# Designing a minibinder against a Gemmata SMI1/KNR4 family protein

The target is an SMI1/KNR4 family protein from Gemmata.

Target sequence: MKTPITETQWLTAGSWFPVCEAVQRRQNARKMRLFGCACCRRLGNLLTDERSFVAIEVAEQFADGAAKRAALIAAQVAARAAVNELGQTESKWEPDGWAANAVEMVVHGTAKIYFQLTATRAAEAIGQSRVRTNAAERAIQLSLLRDIFGNPFRPVAFSPSWRTSPVGAIASRMYESRDFGAMPILADALQDAGCDSTDILDHCRGEGSHARGCWVVDLVLGKA

Starting binder sequence: MSEADKNLVRVVLSVLTPDMDAYLGVDHDNPPPFEVSPEAEAKVRELFRIFHENPDPEKMREVV

Predicted structure:
Amino acid sequence: MKTPITETQWLTAGSWFPVCEAVQRRQNARKMRLFGCACCRRLGNLLTDERSFVAIEVAEQFADGAAKRAALIAAQVAARAAVNELGQTESKWEPDGWAANAVEMVVHGTAKIYFQLTATRAAEAIGQSRVRTNAAERAIQLSLLRDIFGNPFRPVAFSPSWRTSPVGAIASRMYESRDFGAMPILADALQDAGCDSTDILDHCRGEGSHARGCWVVDLVLGKA
Amino acid sequence: MSEADKNLVRVVLSVLTPDMDAYLGVDHDNPPPFEVSPEAEAKVRELFRIFHENPDPEKMREVV
Repeated sequence: MKTPITETQWLTAGSWFPVCEAVQRRQNARKMRLFGCACCRRLGNLLTDERSFVAIEVAEQFADGAAKRAALIAAQVAARAAVNELGQTESKWEPDGWAANAVEMVVHGTAKIYFQLTATRAAEAIGQSRVRTNAAERAIQLSLLRDIFGNPFRPVAFSPSWRTSPVGAIASRMYESRDFGAMPILADALQDAGCDSTDILDHCRGEGSHARGCWVVDLVLGKA
Repeated sequence: MSEADKNLVRVVLSVLTPDMDAYLGVDHDNPPPFEVSPEAEAKVRELFRIFHENPDPEKMREVV
């Protein structure tokens, strides 16, 4: 039996595979699905079918409670059709086949299992396309995992008094647009509101990637 | 395990072993469950453990 993942291992890992067990124990299905979606949105031009684009959006909506199970199942059927219509066999998928399959996986109902499969297939698609190595993509995926889950060993408290009108507006705009370029501006707004959490401020001002499900943005927006 | 749970475990195997015949018994028309039995979850955890520590496709197939 293996020793449980420690906080130090979480903070020092080079890719997400060795440490994903830490987030599985927390069983946050919404964040797991949003992580899969963030990985899928990195696939770029490898995705060419509208059903794949729709699937990612439906998965995000489902994670946030804006879409029901029926919409997710319909998106899964459509995403599977997009894979099938490429005319490739699973043992010989090209990069676009791997990409379409990653998206199909992100719309499956069991987020706590499928988020790892989604990330695995997305990294494979990138690796086969030679944009980056599989390992390099998995390291970027780890930055997204940390953005979404934060430090699962040490939750950070958020004061409702920090949720001023400017703070809420900045966070909401980034979430809706998926453009997180204003994260440092969010940090300034939080500091002006009285936030003295170095964890929150450093995360917003750091070099890491951000996505829907970002732990700071989720705290501001009151998302679970 | 239900048939949906068994299919889920086979999907995990197929993703983690792409250099094998990944189509072994996977039913692509049987969507995975929203709820996963403890037995299926344990099998999935074991597949990921083997894959991360010392990938051995034959040992992983034995889990299924």

Every structure and outcome here is a computational prediction, and none comes from an assay.

## Helix 3 and the loop before it

What does E53R do in the binder's helix 3, where E53 has no steady contact with the target? It is predicted to weaken binding greatly, so the starting design remains the incumbent, or best design so far. The mutant has no reliable docked pose, and the contacts do not explain why.

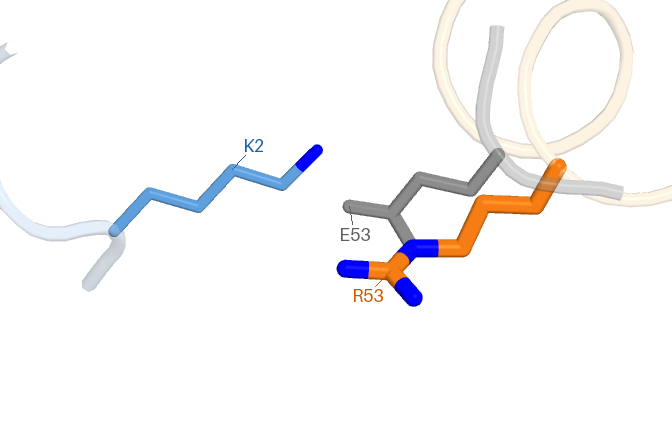
E53R near target K2, with the old side chain in gray, the new one in orange and the target's residues in blue. Dashes in these pictures mark polar contacts in a single prediction; some don't hold up in repeat predictions, and the text doesn't count them.

How does E41S fare, given that the binder's E41, also in helix 3, forms a salt bridge with target K112? Predicted affinity is much lower, and the mutant cannot be placed with confidence. Serine is short and uncharged, so the lost charge pair probably helps to position this helix.

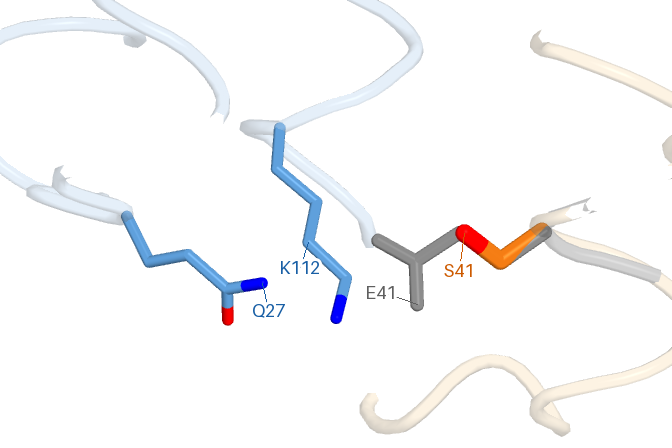
E41S, with the mutant laid onto the earlier design's pose, beside target Q27 and K112.

What about F34D, replacing a binder loop residue that rests against target F62, R69, L72 and G109? This mutant outperforms the starting design in silico and becomes the incumbent. D34 forms a salt bridge with target R69, while the binder's M20 and F51 gain contacts with target W93 and T120, respectively. An acid may suit the neighboring arginine better than a ring does, though the distant gains could also contribute.

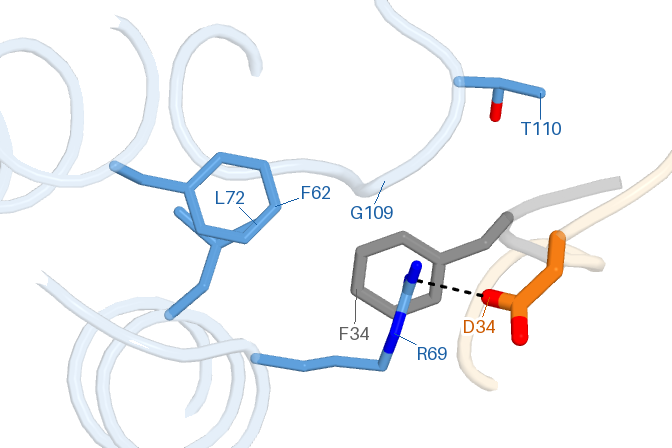
F34D with target F62, R69, L72, G109 and T110.

What follows from H52Y in helix 3, where the binder's histidine now lies against target W16 and F17? Predicted binding is improved, and the replacement is carried forward with F34D. Y52 keeps both aromatic neighbors and adds a hydrogen bond to target Q116, plausibly through the longer reach of its hydroxyl. Among other shifts, the binder's V15 backbone bonds to target R121, and its M20 meets target W98 and N101.

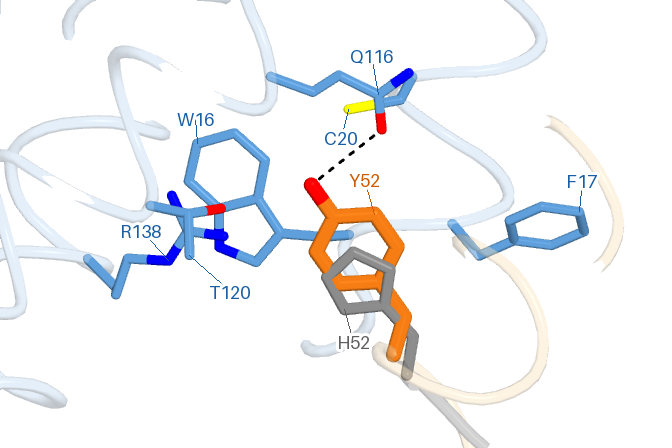
H52Y with target W16, F17, C20, Q116, T120 and R138.

How does R45E behave, when the binder's R45 in helix 3 touches target F17 and forms a salt bridge with target E21? The charge reversal is expected to reduce affinity and is dropped. E45 pairs with target K2 instead, and the binder's R49 and Y52 lose touch with target F17 and W16, respectively. The new pairing apparently cannot make up for the original one and the packing around it.

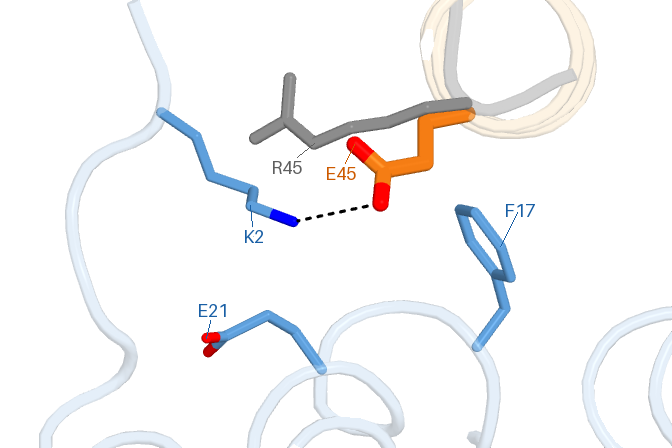
R45E with target K2, F17 and E21.

## Helices 1 and 2

What happens with V12M in helix 1, where the binder's valine sits against target L117? The mutant underperforms the incumbent in silico. M12 touches the same leucine and finds no new partner, which suggests that a compact side chain fits here better than a long, flexible one.

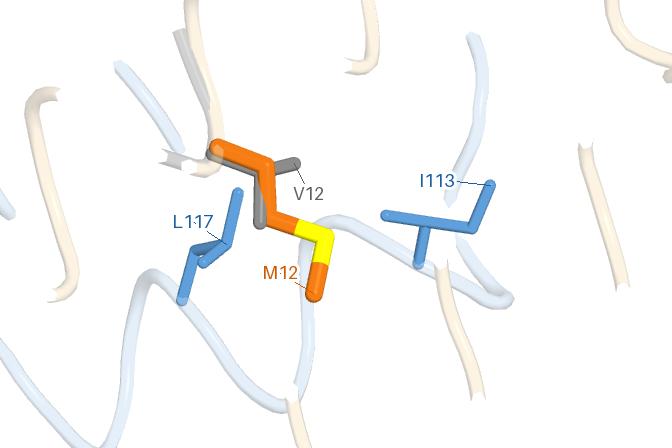
V12M with target I113 and L117.

What comes of L24A in helix 2, shortening a binder residue that touches target G87? Predicted binding is essentially unchanged, and the incumbent stays. A24 makes no steady contact, and the binder's M20 and Y23 lose some packing against target N101 and E104, respectively. The leucine seems to contribute little.

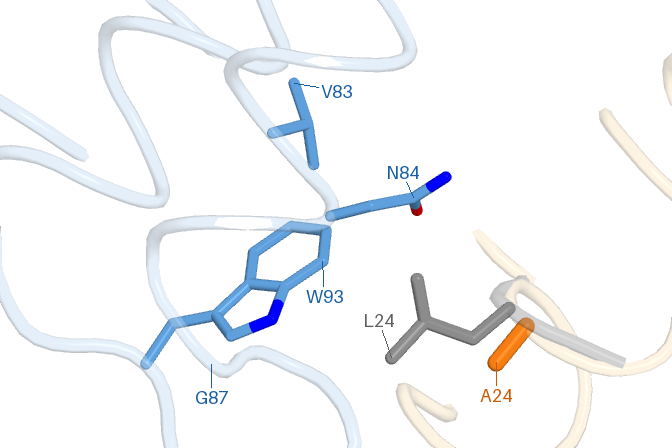
L24A with target V83, N84, G87 and W93.

And M20Q, at a helix 2 position where the binder's methionine nestles against target W93, W98 and N101? It is predicted to weaken binding. Q20 hydrogen-bonds to the target backbone at G87, K92 and W93 and lies against K92 and W93, leaving W98 and N101 behind. The binder's V15 also loses its backbone bond to target R121. Nonpolar contact with the tryptophans is probably worth more than the new polar bonds.

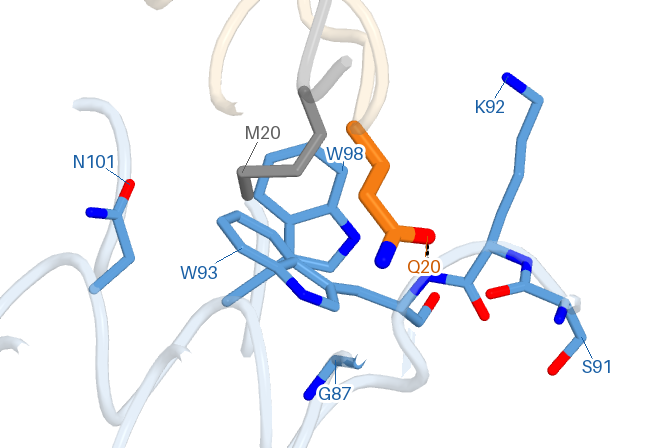
M20Q with target G87, S91, K92, W93, W98 and N101.

## The binder's helix 3 and the target's F17

What is the effect of R45F, putting a ring in place of the binder arginine that touches target F17 and pairs with target E21? Predicted affinity is far lower. F45 contacts target F17, E21 and Q24 but cannot form the salt bridge. Both replacements here give up the positive charge, so it likely matters, although the contacts do not show why phenylalanine fares worse than glutamate.

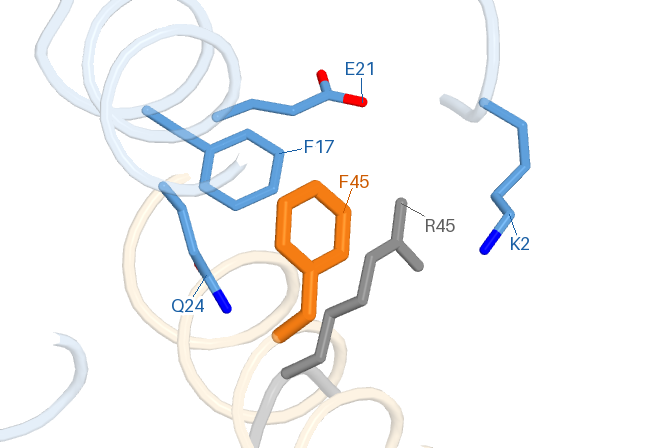
R45F with target K2, F17, E21 and Q24.

Where does F48Q lead, given that the binder's F48 leans on target Q116 and L117? It is expected to reduce affinity sharply. Q48 touches target F17 and Q116 but no longer L117, and the binder's R45 also loses contact with target F17. A polar amide is presumably a poor substitute for a large nonpolar ring beside that leucine.

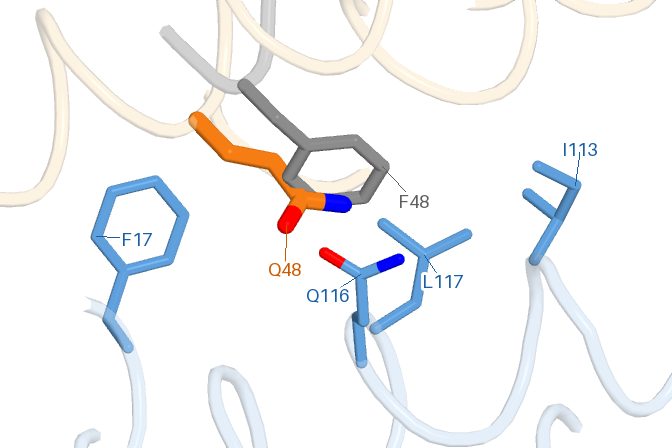
F48Q with target F17, I113, Q116 and L117.

What does Y52Q do to the binder position that contacts target W16 and F17 and hydrogen-bonds to target Q116? The mutant underperforms by a wide margin in silico. Q52 still touches both aromatic residues, but its hydrogen bond goes to the backbone of target F17. With tyrosine ahead of both histidine and glutamine, the site appears to favor a large ring that can also reach Q116.

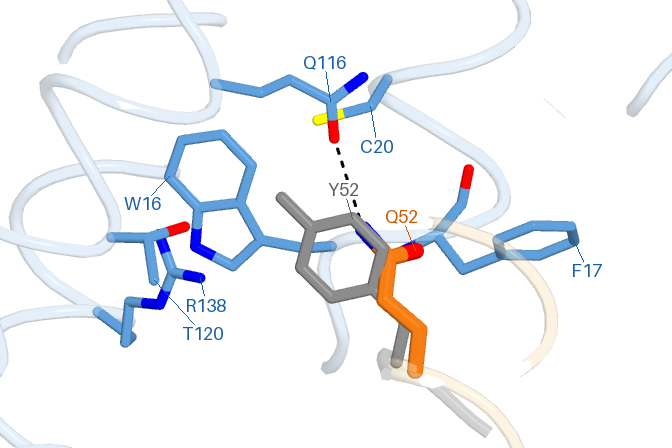
Y52Q with target W16, F17, C20, Q116, T120 and R138.

## Helix 1 and the loop after helix 2

How does L8I compare, in a helix 1 position where the binder's leucine meets target I113 and Y114? Predicted binding is reduced. I8 keeps the same partners, but the binder's P18 and M20 lose contact with target W98 and N101, respectively. Branching closer to the backbone may shift how the helix sits, though the local contacts offer no explanation.

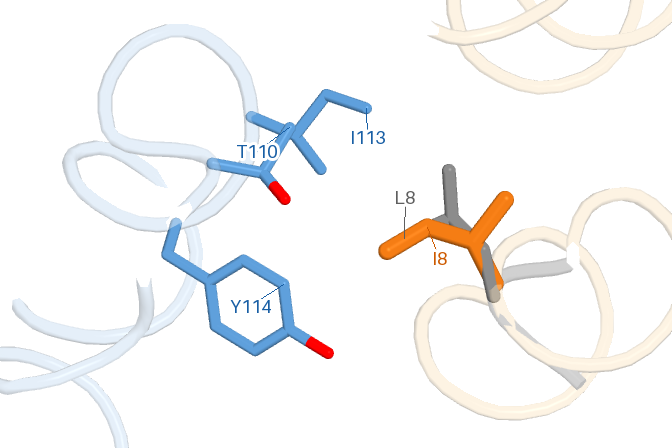
L8I with target T110, I113 and Y114.

What about V12R, which gives a charge to the binder position next to target L117? It is predicted to weaken binding severely, and no dependable pose emerges. Like methionine, arginine may be too long for this spot, with the added cost of bringing a charge against a nonpolar surface.

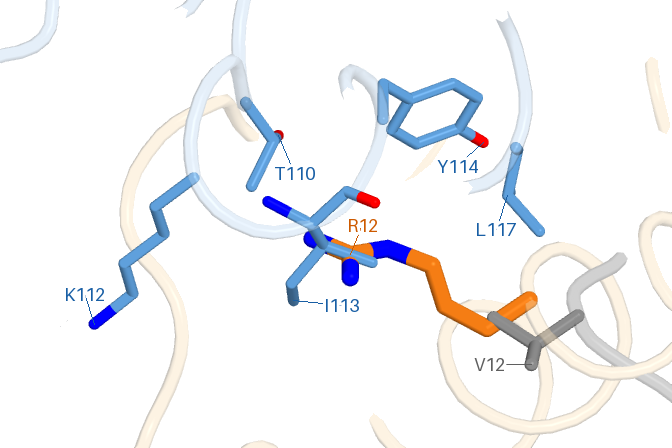
V12R, with the mutant laid onto the earlier design's pose, beside target T110, K112, I113, Y114 and L117.

What follows from P33D in the binder's loop, where the proline only grazes target T110? The replacement is expected to enhance affinity and joins F34D and H52Y in the incumbent. D33 lies against target T110 and K112, hydrogen-bonds to the target backbone at A111 and K112, and bonds to K112 through its own backbone too. The binder's P31 gains a backbone bond to target T110, while its D34 loses the salt bridge to target R69. Aspartate is well suited to accepting bonds from backbone amides, which probably secures the loop in a new position.

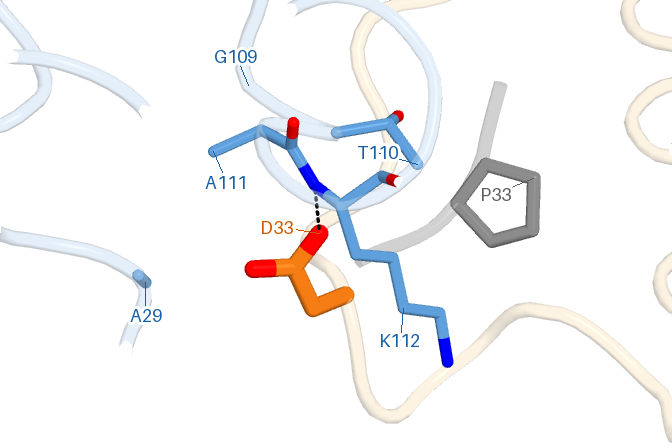
P33D, with the old binder laid onto the new pose, beside target A29, G109, T110, A111 and K112.

How does D33L fare, replacing the binder aspartate that touches target T110 and bonds to target A111 and K112? Predicted affinity is lower, so D33 stays. L33 makes only a backbone hydrogen bond to target T110, and the binder's D34 regains its salt bridge with target R69. Leucine also frees the backbone from proline's ring, so the advantage of D33 likely depends on its side chain.

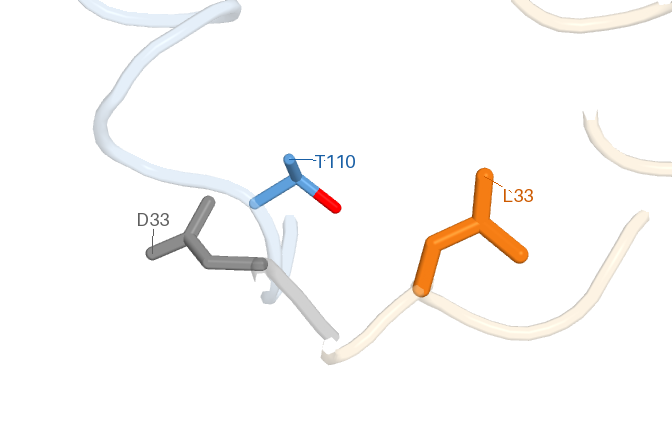
D33L, with the old binder laid onto the new pose, beside target T110.

## The target surface around L117 and M105

What happens with L16F in helix 1, where the binder's leucine touches target L117? Predicted binding is greatly reduced. F16 still meets L117, but the binder's R45 loses packing against target F17 and E21, and its M20 leaves target W98. The bulkier ring may disturb the way the binder's helices sit together.

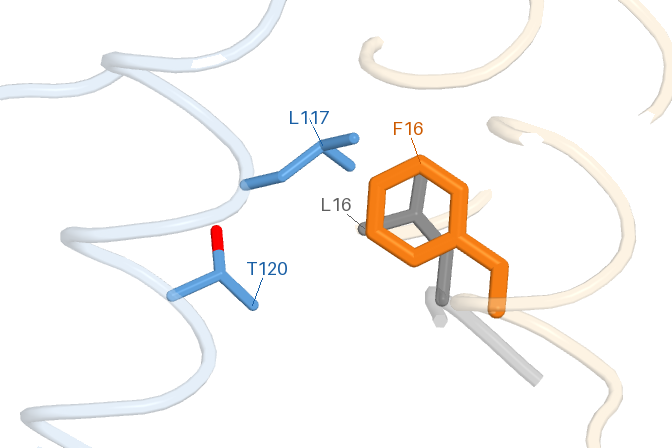
L16F with target L117 and T120.

What does Y23F change in helix 2, where the binder's tyrosine lies against target N101, E104 and M105 and hydrogen-bonds to N101 and E104? It is expected to reduce affinity substantially. F23 stays against N101 and M105 but loses the hydrogen bonds and all contact with E104. Only a hydroxyl has been removed, which points to that group as an important anchor.

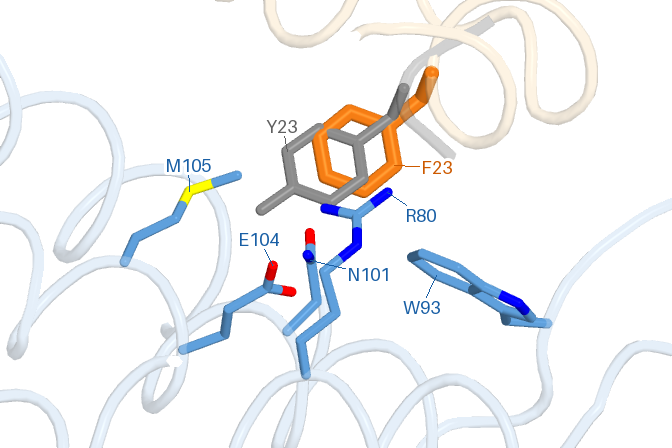
Y23F with target R80, W93, N101, E104 and M105.

And L16M, exchanging the binder leucine beside target L117 for an unbranched side chain? This mutant falls far short of the incumbent in silico. M16 touches target T120 instead of L117, and the binder's Y23 and D33 lose hydrogen bonds to target N101 and the K112 backbone, respectively. Since phenylalanine is also costly here, leucine's particular shape seems to matter more than nonpolar character alone.

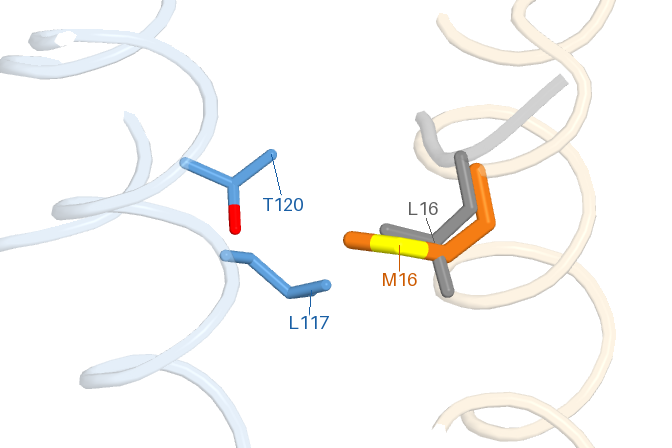
L16M with target L117 and T120.

## What the target wants from a binder

The best design overall is F34D + H52Y + P33D, whose predicted affinity is far higher than that of the starting design and whose interface is modelled with confidence.

Final binder sequence: MSEADKNLVRVVLSVLTPDMDAYLGVDHDNPPDDEVSPEAEAKVRELFRIFYENPDPEKMREVV

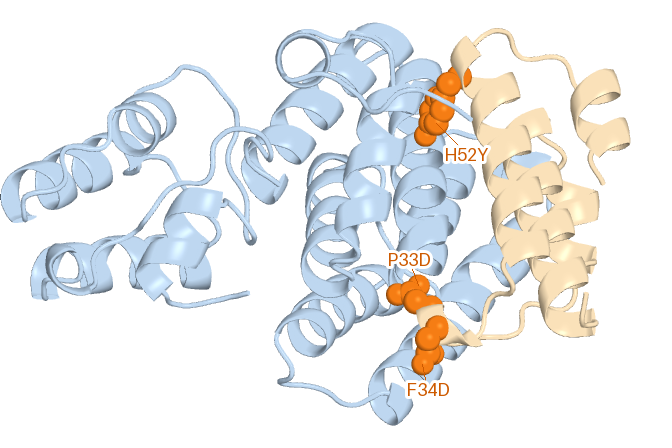
The final complex, with the target in pale blue, the binder in pale orange and the side chains that differ from the start as orange spheres.

The predictions favor a closely fitted nonpolar center, with the binder's L8, V12, L16 and F48 covering target I113, Y114 and L117, and its M20 against target W93 and W98. Tyrosine is preferred at binder position 23, where it bonds to target N101 and E104, and at position 52, where it lies against target W16 and F17 and bonds to Q116.

Around that center, they favor complementary charges, with binder E41 opposite target K112 and binder R45 opposite target E21. In the binder's loop, D33 suits the target backbone at A111 and K112. D34 is retained as well, although its salt bridge to target R69 is absent from the final model. Binder position 24 tolerates alanine.

The predictions argue against reshaping binder residues 8, 12 and 16, even conservatively, and against putting glutamine at 20, 48 or 52. They also disfavor removing the Y23 hydroxyl or either charge in helix 3's salt bridges, and placing arginine at 53, even though that position makes no steady contact with the target.